The target is a cupin domain protein from Actinomycetes: MFVQRASEDGWVDKGARSERLLDEIYGSGYVRNLVVRLERTAQAGEEIGAHAPGTLHHVYVIEGILRTGPLNDPVELRTGDFARFPGDVPHRHESISPRVVAHLVTTLPQIRQFDPIR

The starting binder is a nanobody: QVQLVESGGGLVQAGGSLRLSCAASGSIYEIPIMGWYRQAPGKQRELVAAILSSGRTNYADSVKGRFTISRDNAKNTVYLQMNSLKPGDTAVYYCNLLSYYLDSYFYYWGQGTQVTVSS

Structure prediction before any mutation:
């Protein structure tokens, strides 16, 4: 069993957002489990591109209103809403409310054995 | 861009030891995972060992107790100590890392280094 307590103050400022790493596992693939905090800014949300093929983002909104997803298929999620979308296409996260707190789970599949080595 | 430079491969007798190292350079952000894969002729590429930035490790069953992975986060370098080598360990060994920046994940691979274990 693995336990992380909220009192352990695991928050790290990454500039565009704050992140708390809950857990990560590397086995047949990779799982990164985060809580993120975004604040609404005067600047539009940053465009994010993941290059690892097959990356998936799973987003559950704990608090606030989040606009997220692929640039050509965005969605607005409210508290309690969930979305899953491909992280290997250009995408963006934007806080519509003054603050968003969300649970973000990212998965990467097992590295393909037949991909070119370069 | 990130470049990986591997060293330490070669020819060794069964029961011997080798130490592989791989240094990452370039435009480096956070590196959650560094590790080693291997591929023998006619076989699928397989994970040998991986180490998270936290120090947590994962080993293939076939190398547990014989191989030890470690990393030096200050040097962005990963090591694989290979003891009690067997002919079945003969393969090209590839260094691999996963980099991360704000939901962006990138895999990088080394060129590979040959390890040959003779009986």
């Amino acid at each position: 069993m693995f336990v992380q307590r909220a009192s352990e103050d695991g928050w790290v400022d990454k500039g565009a957002r704050s992140e708390r790493l809950l857990d990560e596992i590397y086995g047949s693939g990779y799982v990164r489990n985060l809580v993120v905090r975004l604040e609404r800014t005067a600047q539009a949300g940053e465009e994010i591109g993941a290059h690892a093929p097959g990356t998936l983002h799973h987003v559950y909104v704990i608090e606030g209103i989040l606009r997220t997803g692929p640039l050509n298929d965005p969605v607005e999620l409210r508290t309690g809403d969930f979305a899953r979308f491909p992280g290997d296409v250009p995408h963006r996260h934007e806080s519509i409310s003054p603050r968003v707190v969300a649970h973000l789970v990212t998965t990467l599949p097992q590295i393909r054995q037949f991909d070119p080595i370069r | 861009q990130v470049q990986l430079v591997e060293s330490g491969g070669g020819l060794v007798q069964a029961g011997g030891s080798l130490r592989l190292s791989c240094a990452a350079s370039g435009s480096i952000y956070e590196i959650p995972i560094m590790g080693w894969y291997r591929q023998a002729p006619g076989k699928q590429r397989e994970l040998v060992a991986a180490i998270l930035s936290s120090g947590r490790t994962n080993y293939a069953d076939s190398v547990k107790g014989r191989f030890t992975i470690s990393r030096d986060n200050a040097k962005n370098t990963v090591y694989l100590q290979m003891n009690s080598l067997k002919p079945g360990d003969t393969a090209v060994y590839y260094c691999n890392l996963l980099s991360y920046y704000l939901d962006s994940y990138f895999y990088y691979w080394g060129q590979g280094t040959q390890v040959t274990v003779s009986s």

The site lies across the target's strands and neighboring loops. The nanobody's CDR3 reaches R17, H51, H57 and L108, while its CDR1, CDR2 and framework gather around the target's Y26. Residues are numbered sequentially along each chain, without an antibody scheme. All structures and binding outcomes here are computed, and none has been checked by experiment.

## F106→E

The binder's F106, in CDR3, rests against the target's H51. If it becomes glutamate, which way does binding move?

Upward, the prediction says, and the change is kept. E106 only grazes the target's A50, and the binder's D103 loses touch with I48, so the contacts don't explain the gain.

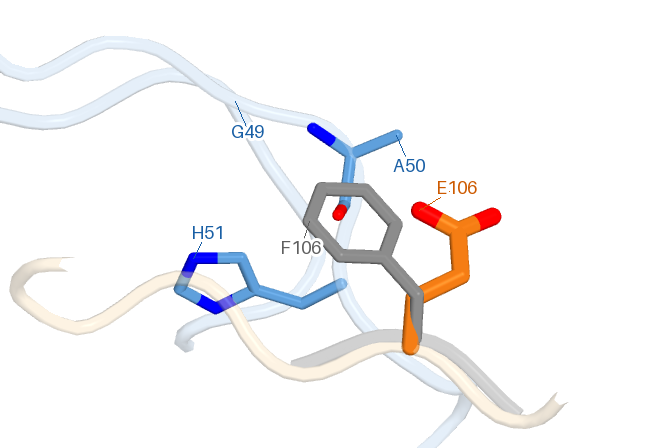
F106→E near the target's G49, A50 and H51, with the old side chain gray, the new one orange and target residues blue. The close-ups each come from a single predicted structure, whose polar contacts are dashed; the discussion ignores those that don't recur across predictions.

## E106→M

The binder's new E106 hardly reaches the target's A50. Does methionine here make a weaker or stronger partner?

Apparently neither: predicted binding is about level, so glutamate stays. M106 lies against the target's H51 to no clear benefit. The earlier gain may owe more to removing phenylalanine than to adding a charge.

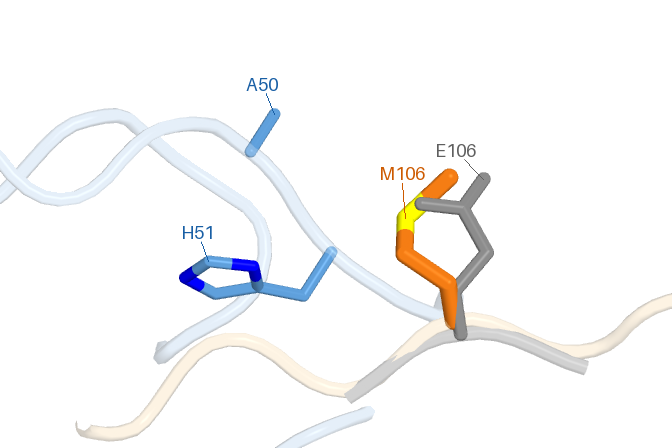
E106→M beside the target's A50 and H51.

## Y107→L

The binder's Y107, in CDR3, covers the target's A52, L108 and I111. On a budget that allows only improvements, does leucine qualify?

It doesn't; predicted binding goes down. L107 keeps only I111. Leucine is hydrophobic too, but probably lacks the reach and broad face needed to span this patch.

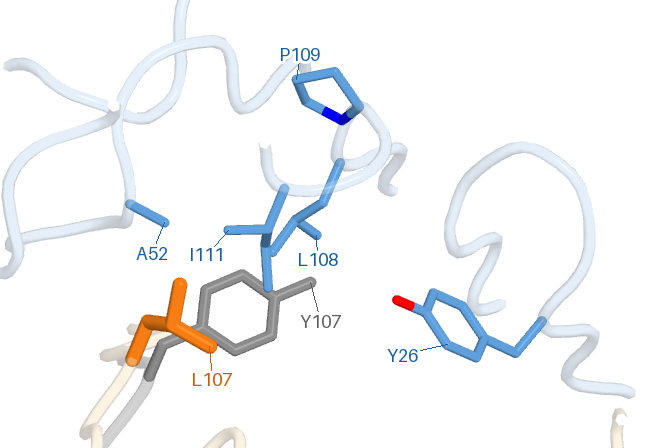
Y107→L with the target's A52, L108 and I111.

## E106→F/Y107→R

Suppose the binder's E106, which grazes the target's A50, reverts to phenylalanine, while Y107, over A52, L108 and I111, becomes arginine. Where does binding go?

Sharply downward, most likely. F106 leans on A50 and R107 touches only I111, though the binder's D103 gains a hydrogen bond to H57. A charge probably suits the nonpolar patch poorly, but the reversion also undoes a favorable change, so both may contribute.

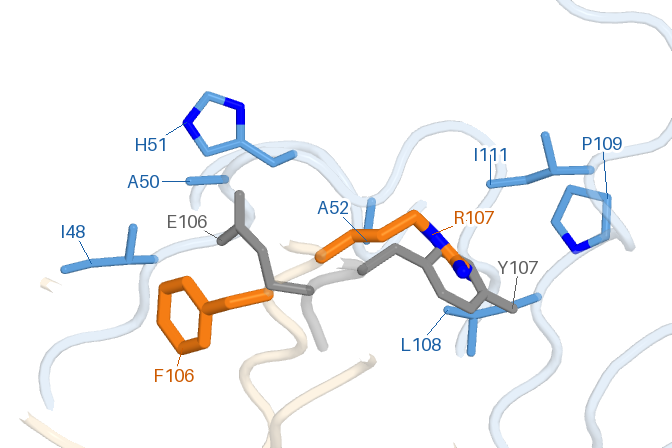
E106→F/Y107→R among the target's A50, H51, A52, L108 and I111.

## E30→R/Y107→K

The binder's E30, in CDR1, forms salt bridges with the target's K14 and R32, and Y107 sits on the nonpolar patch. Is a design with arginine and lysine in their places weaker or stronger?

Much weaker, the prediction suggests. No reliable pose emerges, so there are no new contacts to read. Repulsion from K14 and R32 and loss of the tyrosine ring are both plausible causes, and this design cannot separate them.

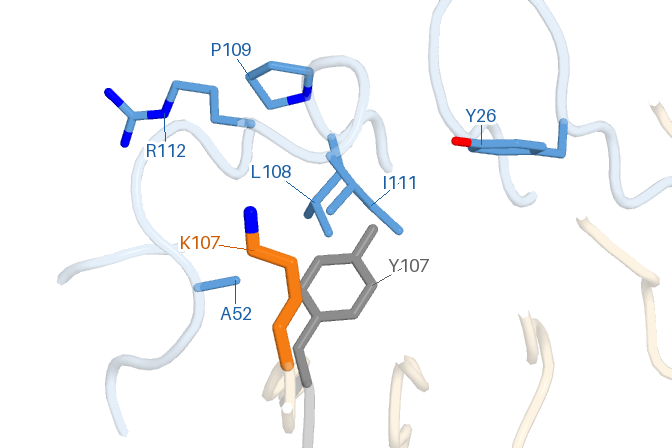
The Y107→K part of the pair, near the target's A52, L108 and I111.

## L52→M

In CDR2, the binder's L52 rests on the target's E24. Does methionine earn a place as an improvement?

It doesn't; computed binding is essentially flat, and leucine stays. M52 adds contact with the target's Y26, and the binder's D103 regains I48. Either hydrophobic side chain seems adequate here.

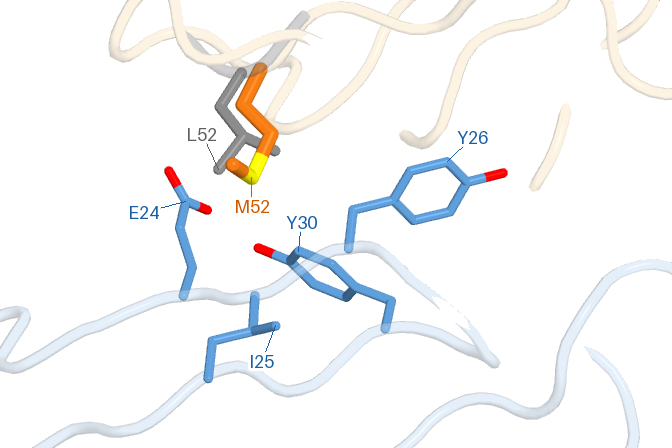
L52→M beside the target's E24 and Y26.

## I33→L

The binder's I33, in CDR1, sits against the target's Y26 and Y30. If the best design so far takes leucine here, which way does binding move?

Upward, most likely, and the change carries forward. L33 itself touches only Y26, but the binder's L52 now meets I25, S53 hydrogen-bonds to E24, and D103 touches I48. Moving the side chain's branch farther from the backbone may let the neighboring loop settle better.

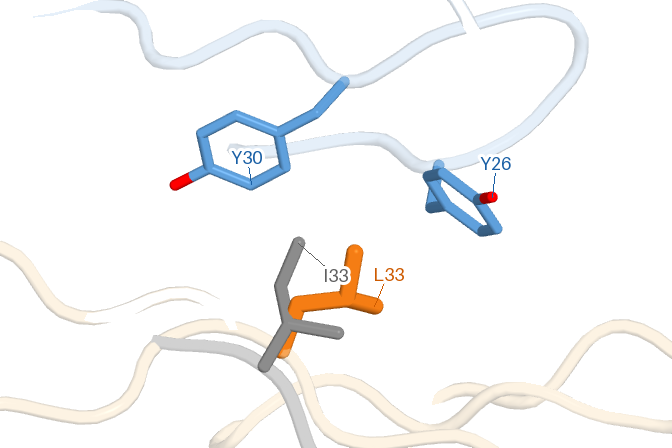
I33→L against the target's Y26 and Y30.

## L98→Y/Y107→S

The binder's L98, in CDR3, nestles against the target's Y30 and L108, beside Y107 on A52, L108 and I111. Do tyrosine at 98 and serine at 107 weaken or strengthen the pairing?

They weaken it greatly, in the model. Y98 touches L108 and I111, and the binder's L33 regains Y30, but S107 makes no lasting contact. The new ring apparently cannot stand in for the old one, though either change could be responsible.

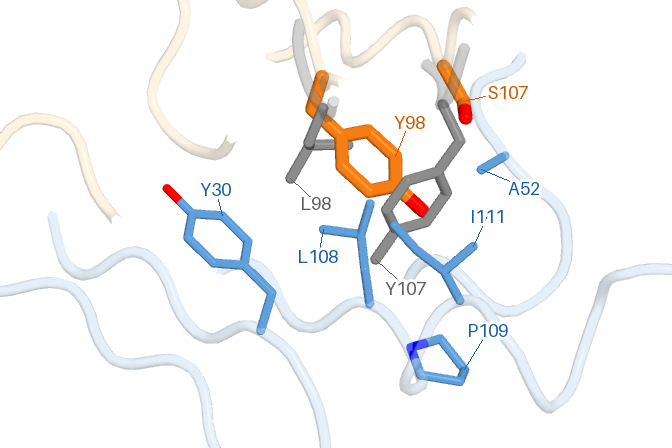
L98→Y/Y107→S around the target's Y30, A52, L108 and I111.

## L98→Y

Now only the binder's L98, against the target's Y30 and L108, becomes tyrosine. Is that worth a slot reserved for improvements?

No; predicted binding falls steeply, so this change is damaging even alone. Y98 keeps both contacts and adds I111. However, the binder's Y37 loses I111, and Y107 gives up L108 while picking up P53. The larger ring seems to crowd its neighbors.

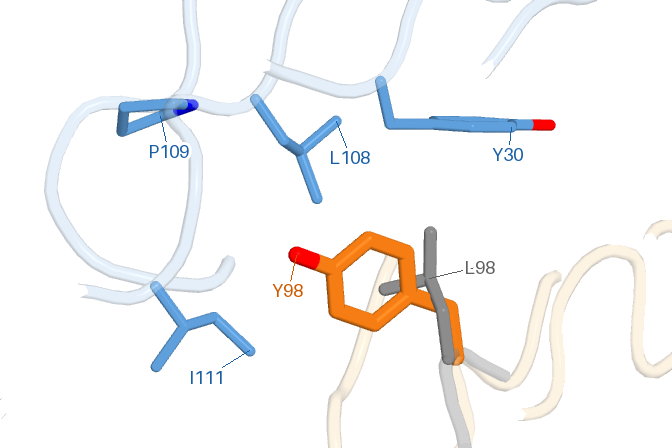
L98→Y with the target's Y30, L108 and I111.

## R56→S

The binder's R56, in CDR2, forms a salt bridge with the target's D23 and a hydrogen bond to the backbone of E24. Where does binding go with serine instead?

Probably nowhere; the prediction stays about flat, and arginine remains. S56 has no stable contact, and the binder's S53 loses its bond to E24. These polar interactions may be worth little because water competes for the same groups.

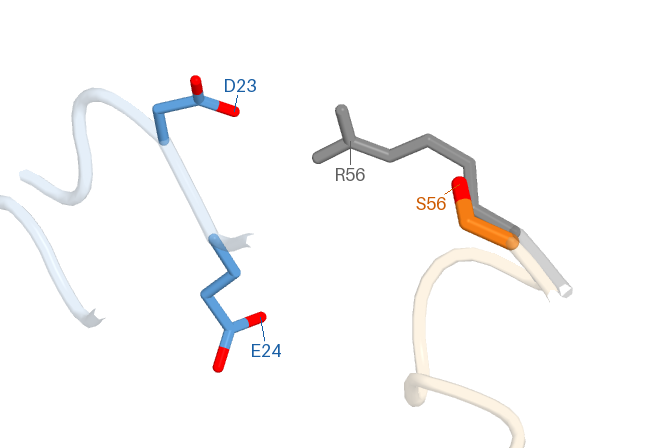
R56→S near the target's D23 and E24.

## L102→V

The binder's L102, in CDR3, lies along the target's K14 and R17. Is the valine version a weaker or stronger partner?

Apparently neither, by the computation, so leucine is retained. V102 keeps R17 and loses K14, which suggests that the K14 contact is dispensable.

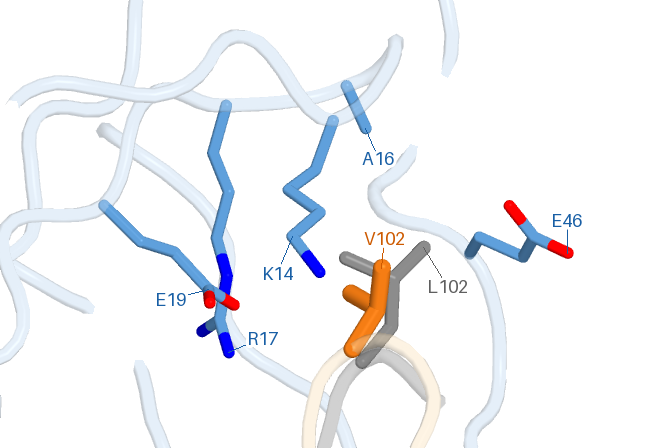
L102→V beside the target's K14 and R17.

## L102→Q

What about glutamine for the binder's L102, against the same target K14 and R17: does it qualify as an upgrade?

It doesn't; predicted binding drops. Q102 touches only R17, just as valine does, so the contacts alone don't explain the difference. The position may prefer a nonpolar group against the hydrocarbon stem of the arginine.

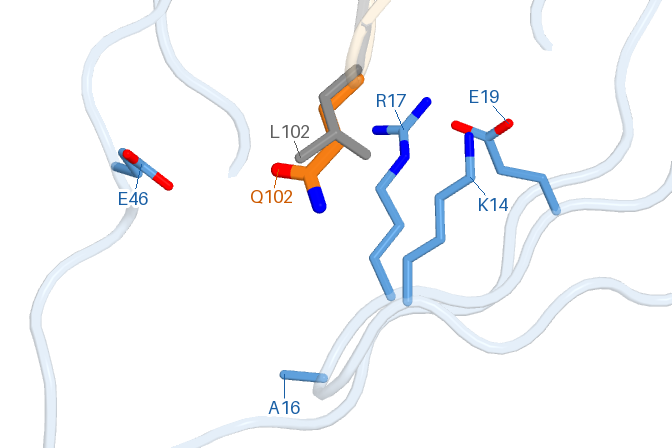
L102→Q beside the target's K14 and R17.

## Y100→V/S104→H

In CDR3, the binder's Y100 hydrogen-bonds to the target's R17 and E19 and presses on E19 and R32, while S104 now hydrogen-bonds to H51. With valine at 100 and histidine at 104, which way does binding move?

Upward, the model suggests, and both changes are kept. V100 touches only R32, while H104 both bonds to H51 and rests against it. The binder's L102 gains a backbone hydrogen bond to R17, and D103 bonds to H57. On the other side of the ledger, S53 loses its bond to E24, and E30 comes close to that like-charged residue. The loop may seat better overall, but neither change can take the credit alone.

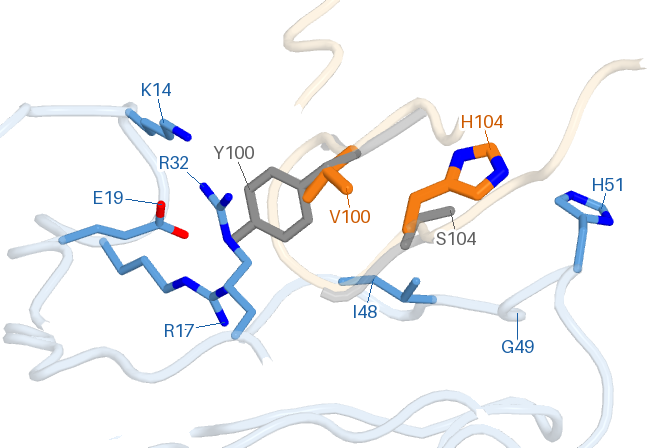
Y100→V/S104→H among the target's R17, E19, R32 and H51.

## H104→I/Y105→F

The binder's H104 engages the target's H51. Next door, Y105 contacts Y30, R32, T106 and L108 and makes backbone hydrogen bonds with H51 and A52. Do isoleucine and phenylalanine make a weaker or stronger partner?

Weaker, it appears from the prediction. I104 still touches H51 and F105 keeps the tyrosine's packing, but both positions lose their hydrogen bonds to H51. That loss is a plausible cause, although the two changes are not separated.

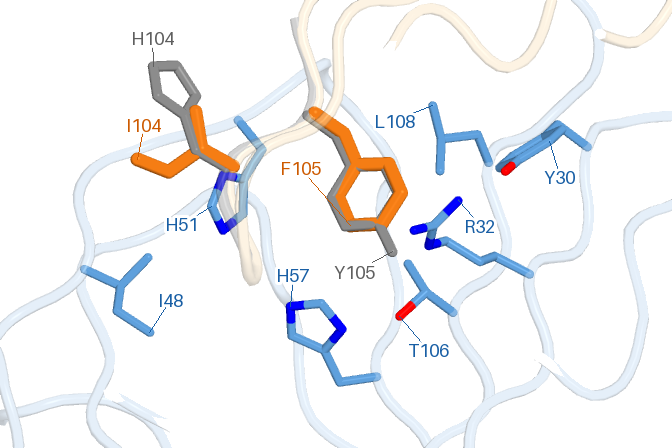
H104→I/Y105→F with the target's Y30, R32, H51, T106 and L108.

## D103→L

The binder's D103, in CDR3, forms a salt bridge with the target's R17, touches I48 and hydrogen-bonds to H57, H91 and H93. Does leucine make the cut as an improvement?

It doesn't; predicted binding plunges. L103 touches the target's R17, I48 and L104 but cannot make those polar bonds. The binder's V100 also loses R32, and L102 loses K14 and its bond to R17. The carboxylate probably anchors this whole stretch of loop.

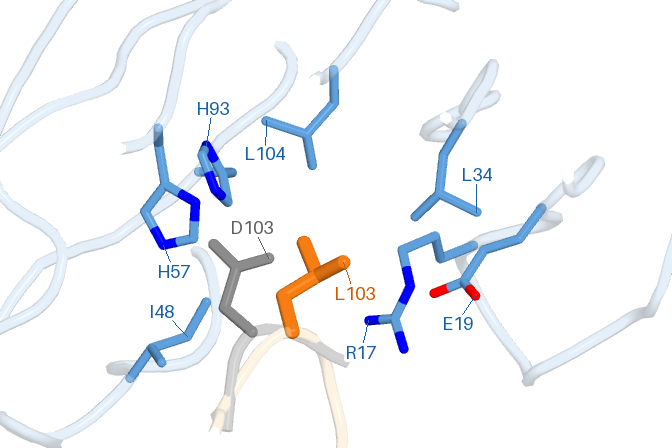
D103→L among the target's R17, I48, H57, H93 and L104.

## L98→F

The binder's L98 still sits against the target's Y30 and L108. If it becomes phenylalanine, where does binding go?

Far downward, most likely. F98 keeps both contacts, but the binder's V100 loses R32, and Y105 loses Y30 and its backbone bond with A52. Since tyrosine also fares badly here, the ring's bulk is a likelier problem than the hydroxyl.

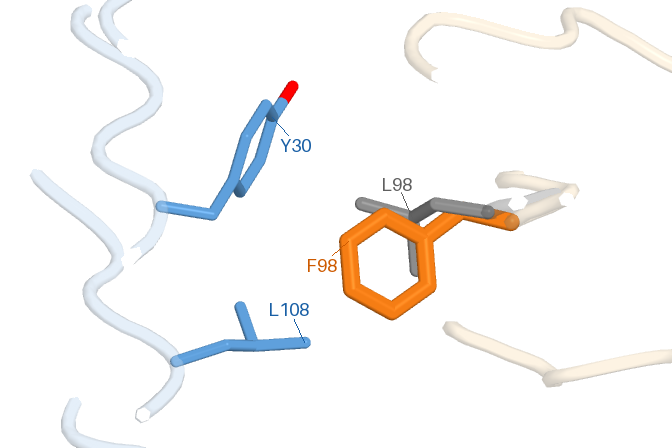
L98→F against the target's Y30 and L108.

## What this target wants

The best design overall carries I33→L/Y100→V/S104→H/F106→E and is predicted to bind far better than the start, with a confidently modelled interface.

Its sequence is: QVQLVESGGGLVQAGGSLRLSCAASGSIYEIPLMGWYRQAPGKQRELVAAILSSGRTNYADSVKGRFTISRDNAKNTVYLQMNSLKPGDTAVYYCNLLSVYLDHYEYYWGQGTQVTVSS

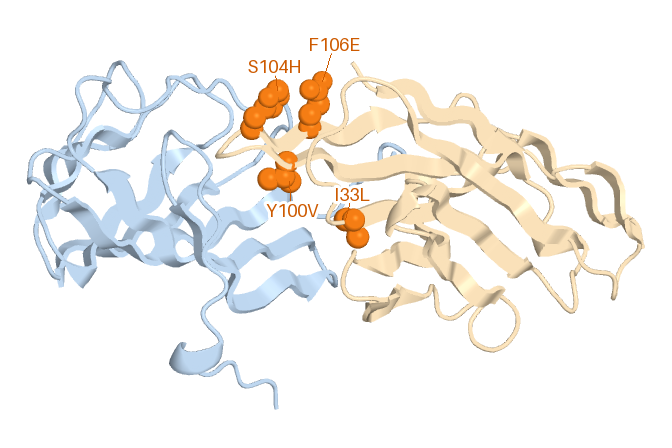
The final complex, with the target pale blue, the binder pale orange and side chains that differ from the start as orange spheres.

The predictions favor a binder built around CDR3. They call for aspartate at 103 to meet the target's R17 and histidine cluster, tyrosine at 107 to cover A52, L108 and I111, and leucine at 98 against Y30 and L108. Position 102 suits a nonpolar side chain, either leucine or valine. V100 and H104 are favored as a pair, and keeping H104 with Y105 preserves the hydrogen bonds to the target's H51.

Outside CDR3, the predictions prefer leucine to isoleucine at 33, against the target's Y26. The binder's E30 complements K14 and R32, though its value is never tested alone. Positions 52 and 56 tolerate the changes tried, and 106 does about equally well with glutamate or methionine.

The changes to avoid, on these predictions, are aromatic rings at 98, glutamine at 102, a hydrophobic replacement for D103, phenylalanine at 106 and giving up the ring at 107. An added contact is no guarantee of a predicted gain, especially when the new side chain costs its neighbors theirs.